Scientist: The starting design is an antibody Fv against a DUF7674 domain-containing protein from Parapedobacter, with residues numbered sequentially along each chain.

Target: METIRQEEFSLIIVSELPEVKNDVVSLCRKGNIAGVMQIVVNYMRDMVRGKQLDKVLRCMNLVGWMYGRGDSAVREIIANVFVRSFNGLHNQCTNWEWERIREDMPANLYSVYTVQNRALMGRV

Starting design: VH: EVKLVESGEGLVKPGGSLKLSCAASGFTFGNYRMSWVRQTPEKRLDWVAYIGKSPDSIYYADTVKGRFTISRDNARNTLYLQMSSLKSEDTAMYYCTRLVERGSSLLMDVWGTGTTVTVSS VL: DIVMTQSQKFMSTSVGDRVSVTCKASQNVENRLAWYQQKSGQSPKVVIYSASSRYSGVPDRFTGSGSGTDFTLTISNVQSEDLAEYFCHQTYSPSQTFGGGTKLEIK

Structure prediction before any mutation:
């Protein structure tokens, strides 16, 4: 049974989201997986600014699929970079746009998101 | 193969009630946002109500707020419109529509065949 | 609710001509604008989304333009099958309002 390992992370992103290939390729030589995840976050924010919510959904589905099959390193990168960015994404949306994004969010990513928001609100 | 079929047509007096149903087939109903749209005898398209995927995601046209209730039963693949306090202005062909995200638009990509509601005094 | 206004209720044209259908929003809807075509006896069908993108299967002679409050659907080289009513539709707000429609008549 193959689990997605962090070594495969950049290749999967380039394969499934070729729009970010050039930016990812310049980071791959450095092994900067968190930076690759940030490139996907930036792409998703650009899609919200461009009002292309179908492409936001595509990003979330890809990353949700990777989360479900990822090892602990992949899951931690997704949680701490991709999911952590969702409050910033919300601030770029109308309330109705965010409703639709939240409704379409993969259930596993939504679970991480709600846990993070509870933790953030409960910080001492 | 994707199909929406409305039912529940009727002739109703002002102040009356009617419930419309929309049977969906050929797709995973619970994965789609839905709307009711009506076409008046003058051929104007009036958006009536919207239901999203979550319970809190329901919106009504100002002209029907407080009188109409949109609901869905995902287990039965059915969309509903409960109409009450009907007025002559509610006379129209009622369509259910499936909604998809495309670019910056939320599009009505599938329309039903329509069902007629007539409110006569 | 956002009011969508199509000032021309009827337009008459000839095969081969160019016609433009206009739509004005009562407030900024950015580019969350679609155009629907309805032929007699049929349900409406989308032709343009995101103000200027053609839906799949729509001929190149249909073009959409504009943003914000002023939008135009242009049909070049009009064909007899383009006889229909055309509606603009905004999805900027949850109150997904339509324009009043413009009926294109072809001679």

How does it sit?

Colleague: Mostly against a helical stretch of the target. Heavy-chain Y50, Y59 and L106 and light-chain T91, P94 and Q96 surround target W96. Heavy-chain R33 and K53 pair with the target's acidic E103/D104 patch, while light-chain E30 reaches K51 in a target loop. All structures and outcomes here are predictions, with no measurements behind them.

Scientist: What happens with heavy-chain E101W and light-chain P94R?

Colleague: Predicted affinity decreases, so the starting design remains the template. In CDR-H3, W101 trades a salt bridge with target R100 for packing against target W96 and R100. In CDR-L3, R94 keeps contact with target W96 and adds a salt bridge to target E99. Those contacts don't explain the loss.

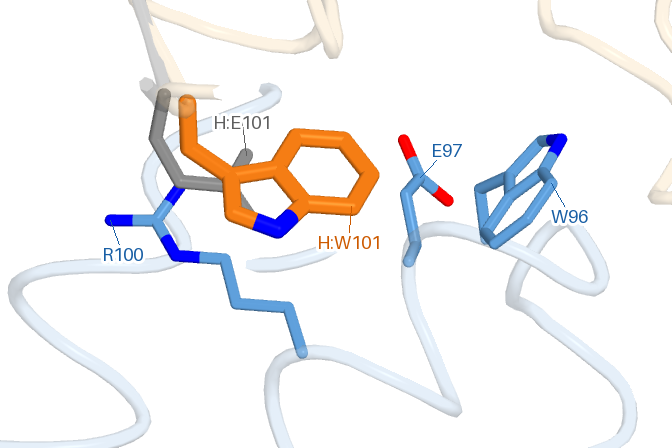
Heavy-chain E101W near target W96, E97 and R100, with the old binder overlaid on the new pose (old side chain gray, new orange, target residues blue). Here and below, any dashes link polar atoms that lie close in one sampled model; a bond that most other predictions lack is treated as absent in the text.

Scientist: And heavy-chain R33K with heavy-chain R102M?

Colleague: The pair is predicted to be deleterious and is dropped. In CDR-H1, lysine keeps the salt bridge to target D104 but loses the one to target E103, perhaps because it cannot span both as arginine's broad guanidinium can. Heavy-chain position 102 only grazes target D54 either way, though its contribution isn't separated out.

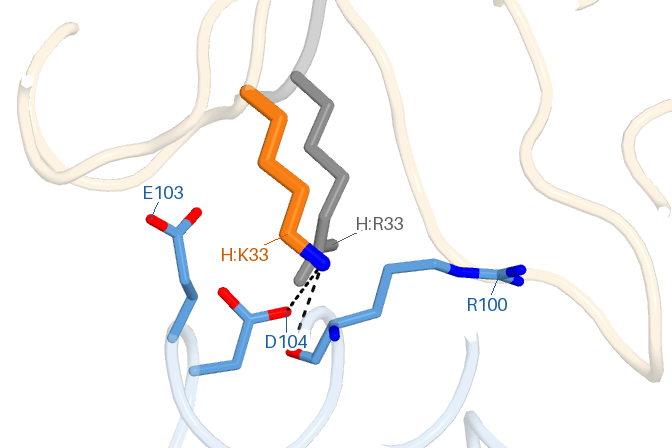
Heavy-chain R33K with target R100, E103 and D104.

Scientist: What about heavy-chain Y59F?

Colleague: Predicted affinity falls, and tyrosine stays. This CDR-H2 ring still rests against target W96, but its hydrogen bond and packing with target E99 disappear. Since only the hydroxyl is removed, that group probably anchors the glutamate.

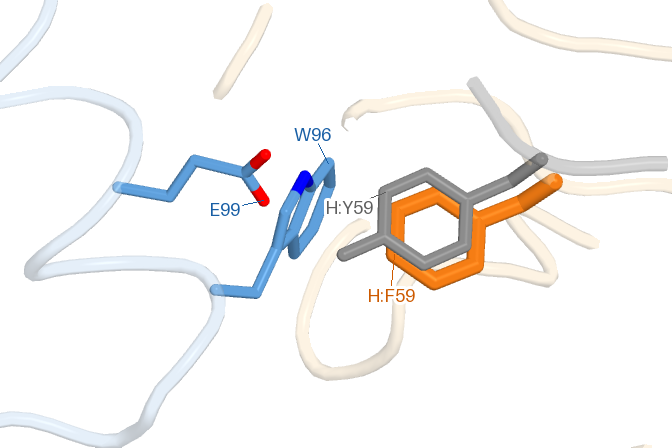
Heavy-chain Y59F with target W96 and E99.

Scientist: How do heavy-chain S57G and light-chain T91P fare?

Colleague: Predicted affinity decreases, leaving the template unchanged. Glycine gives up serine's hydrogen bonds to target E99 and E103. P91 replaces packing on target W96 with a backbone hydrogen bond, and light-chain Q96 loses contact with that tryptophan. Either substitution could be responsible.

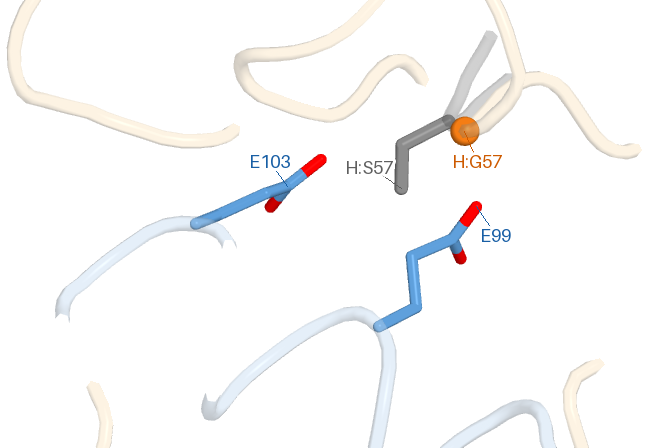
Heavy-chain S57G with target E99 and E103.

Scientist: And heavy-chain E101W alone?

Colleague: It is predicted to be beneficial and enters the template. Glutamate paired with target R100 but also lay near the like-charged target D104. Tryptophan removes that repulsion and lays a broad ring against target W96 and R100, which plausibly outweighs the lost salt bridge. Heavy-chain D56 also gains a salt bridge to target R102. This points to light-chain P94R as the earlier liability.

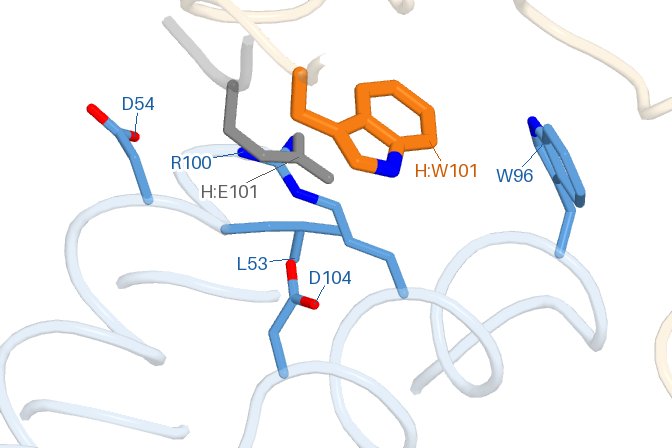
Heavy-chain E101W with target L53, D54, W96, R100 and D104.

Scientist: What does heavy-chain W101E do together with light-chain P94F?

Colleague: Predicted affinity drops sharply, and the template stands. The complex has no reliable predicted arrangement, so there are no new contacts to read. Both original residues touched target W96. The starting design docked with glutamate at heavy-chain 101, so phenylalanine may add trouble of its own.

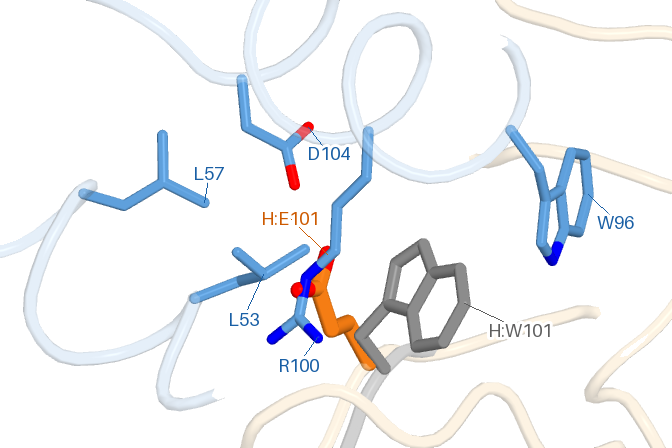
Heavy-chain W101E overlaid on the earlier design's pose, near target W96, R100 and D104.

Scientist: What about heavy-chain K53Q?

Colleague: That is predicted to be strongly deleterious, so lysine stays. Glutamine preserves this CDR-H2 position's backbone hydrogen bond and packing with target E103, but being neutral, it cannot form the salt bridge to target D104. Heavy-chain R33 also loses its hydrogen bond to the backbone of target R100. Positive charge seems important here.

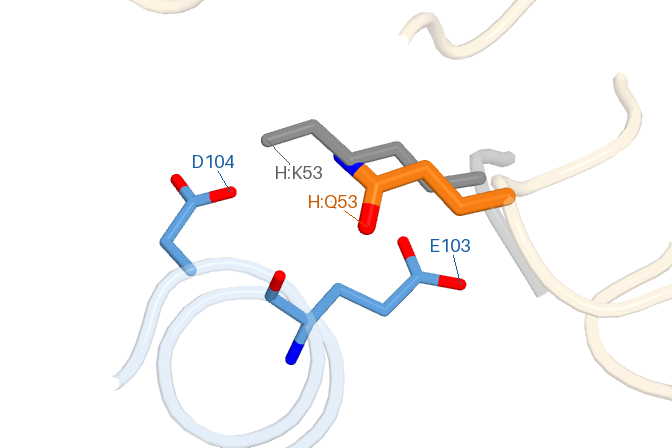
Heavy-chain K53Q with target E103 and D104.

Scientist: And light-chain R32H with light-chain P94K?

Colleague: Predicted affinity decreases, and neither is kept. In CDR-L1, histidine loses arginine's salt bridge to target E97, along with its unfavorable proximity to target K51. K94 still touches target W96, but heavy-chain Y59 lets go of target E99. This step cannot apportion the loss.

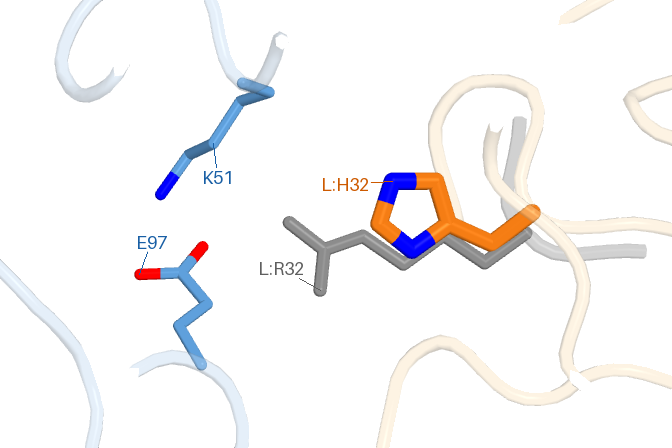
Light-chain R32H with target K51 and E97.

Scientist: How about heavy-chain S104N with light-chain R32H?

Colleague: Predicted affinity increases, and both join the template. In the previous template, S104 in CDR-H3 has no persistent target contact, whereas the longer asparagine hydrogen-bonds to the backbone of target K51. H32 again makes no lasting contact, and light-chain E30 loses its salt bridge to target K51. The new bond and reduced repulsion may compensate, but neither substitution can take the credit alone.

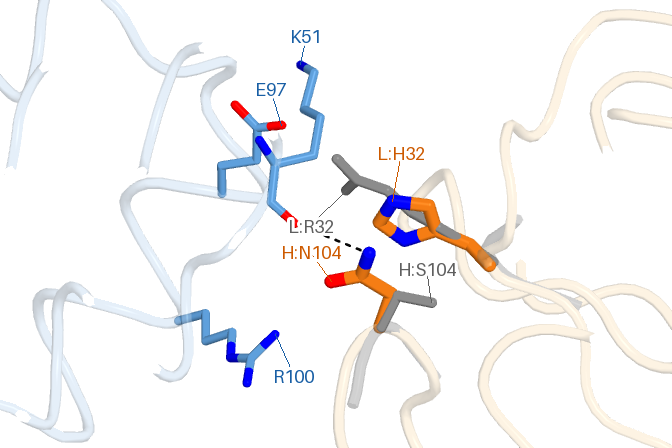
Light-chain R32H and heavy-chain S104N with target K51, E97 and R100.

Scientist: What comes of heavy-chain G103L and L106R?

Colleague: A large decrease in predicted affinity, so both are discarded. L103 keeps glycine's backbone hydrogen bond to target R100, and R106 still lies against target W96, but heavy-chain Y59 loses target E99. Leucine may restrict a loop that needs glycine's flexibility, or arginine's charge may suit the aromatic cluster poorly.

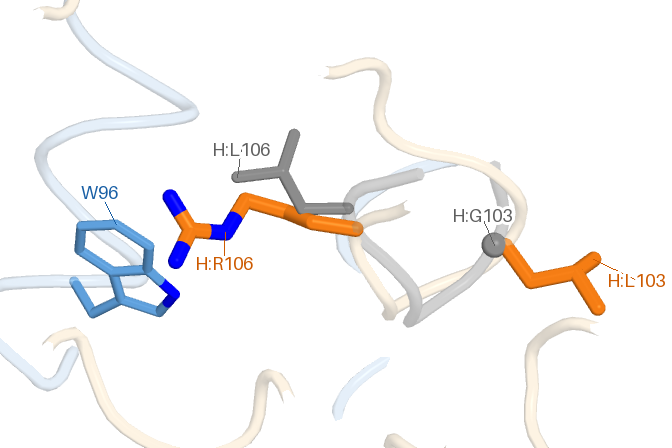
Heavy-chain G103L and L106R with target W96.

Scientist: And heavy-chain K53Q with light-chain T91Q?

Colleague: Together they are predicted to be strongly deleterious, and the template holds. Q53 loses both the salt bridge to target D104 and the packing on target E103. Q91 packs against target W96 instead of making threonine's backbone hydrogen bond. Heavy-chain N104 also loses its bond to target K51. K53Q is a likely contributor, given its earlier result.

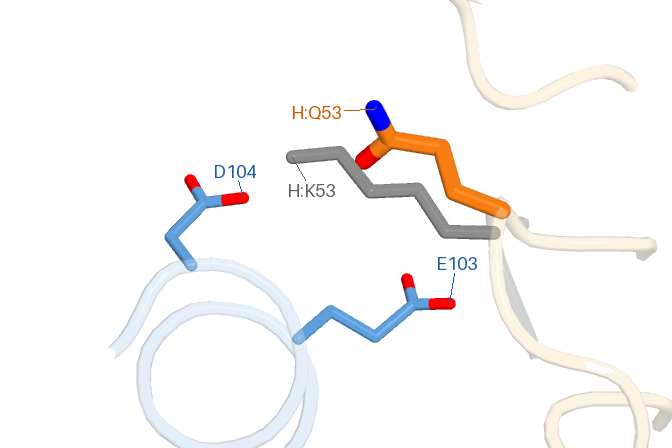
Heavy-chain K53Q with target E103 and D104.

Scientist: What about heavy-chain R102S with light-chain P94K?

Colleague: Predicted affinity goes down, so neither carries forward. Heavy-chain position 102 has no stable target contact before or after, lysine touches target W96 as proline did, and heavy-chain N104 even gains a hydrogen bond to target R100. The contacts leave this decrease unexplained.

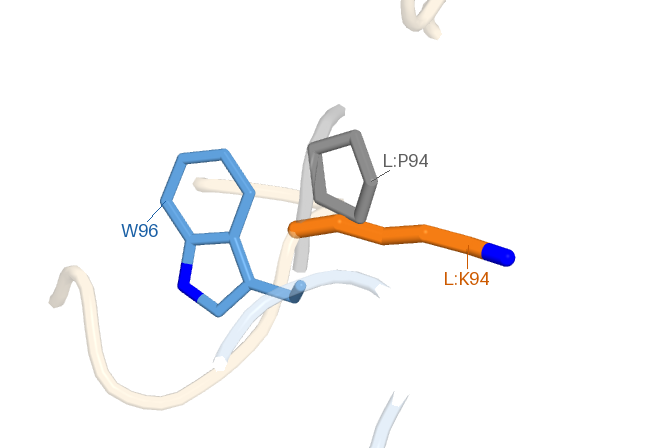
Light-chain P94K with target W96.

Scientist: How do heavy-chain K53Q and L106I fare?

Colleague: Predicted affinity falls steeply, and both are rejected. The salt bridge to target D104 goes again, as does heavy-chain N104's bond to target K51. Isoleucine also fails to maintain leucine's contact with target W96, suggesting that side-chain shape matters as well as hydrophobicity.

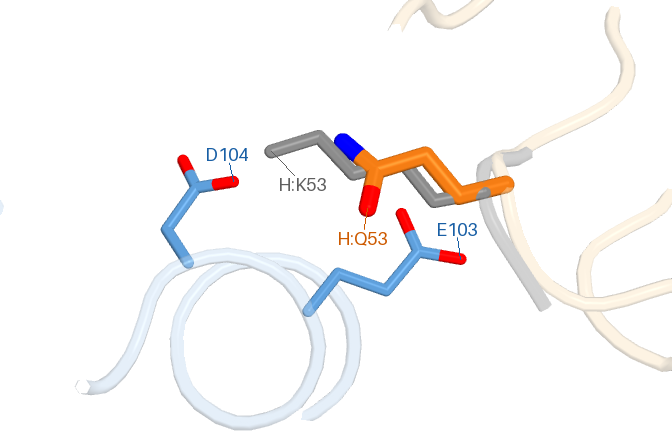
Heavy-chain K53Q with target E103 and D104.

Scientist: And heavy-chain K53Q by itself on this template?

Colleague: It is predicted to be deleterious, though less severely than before, and lysine remains. The contacts with target E103 survive, and only the salt bridge to target D104 is lost. That makes this the cleanest evidence for the charge pair, and suggests that light-chain T91Q and heavy-chain L106I each added to the cost.

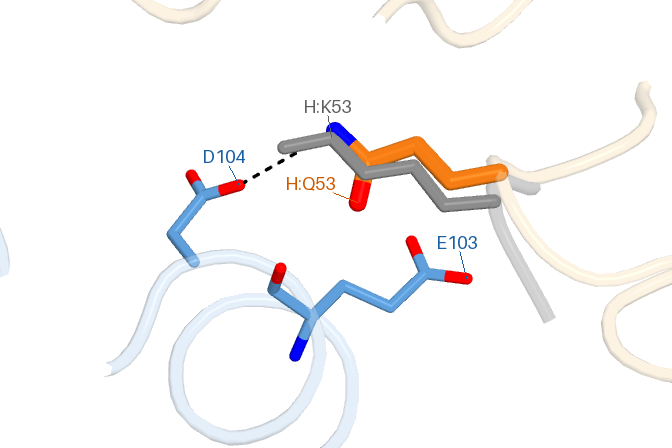
Heavy-chain K53Q with target E103 and D104.

Scientist: What does light-chain P94K do alone?

Colleague: Predicted affinity decreases, so proline is retained. Lysine still contacts target W96, but heavy-chain Y59 loses its hydrogen bond and packing with target E99. Every step replacing this proline fares worse, so its compact, rigid ring may help shape CDR-L3 around the target's tryptophan.

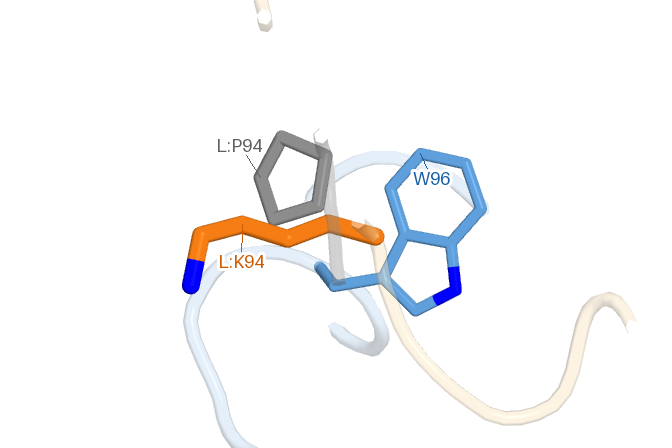
Light-chain P94K with target W96.

Scientist: Which design comes out best overall?

Colleague: The one carrying heavy-chain E101W and S104N and light-chain R32H. Its predicted affinity is much higher than the starting design's, and its interface is modelled with confidence.

Final design: VH: EVKLVESGEGLVKPGGSLKLSCAASGFTFGNYRMSWVRQTPEKRLDWVAYIGKSPDSIYYADTVKGRFTISRDNARNTLYLQMSSLKSEDTAMYYCTRLVWRGNSLLMDVWGTGTTVTVSS VL: DIVMTQSQKFMSTSVGDRVSVTCKASQNVENHLAWYQQKSGQSPKVVIYSASSRYSGVPDRFTGSGSGTDFTLTISNVQSEDLAEYFCHQTYSPSQTFGGGTKLEIK

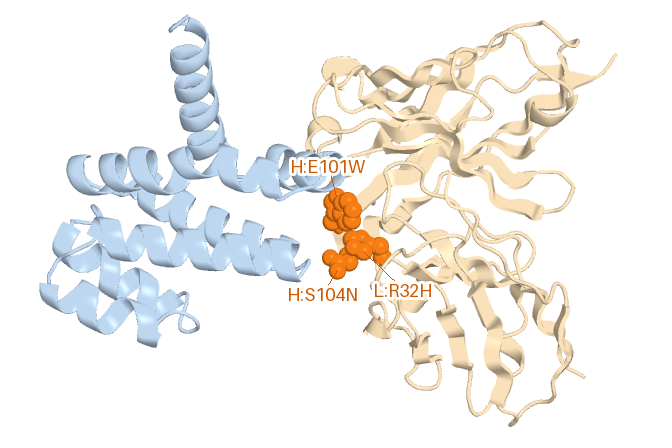
The whole final complex, with the target pale blue, the binder pale orange and side chains that differ from the start as orange spheres.

Scientist: So what does this target want from a binder?

Colleague: The predictions favor a close-fitting, uncharged surround for target W96: aromatics at heavy-chain 50, 59 and 101, leucine at heavy-chain 106 and proline at light-chain 94. They favor positive charge facing target E103 and D104, from heavy-chain R33 and K53, and hydroxyls facing target E99, from heavy-chain Y59 and probably S57. Near target K51, they prefer heavy-chain N104 combined with light-chain H32.

They argue against neutralizing heavy-chain K53, removing the heavy-chain Y59 hydroxyl, or placing long, charged side chains beside target W96. Heavy-chain G103 and light-chain T91 are best left alone, though their substitutions appear only in pairs. Even a salt bridge can be worth giving up, as at heavy-chain 101, when the replacement packs more broadly and removes a nearby repulsion.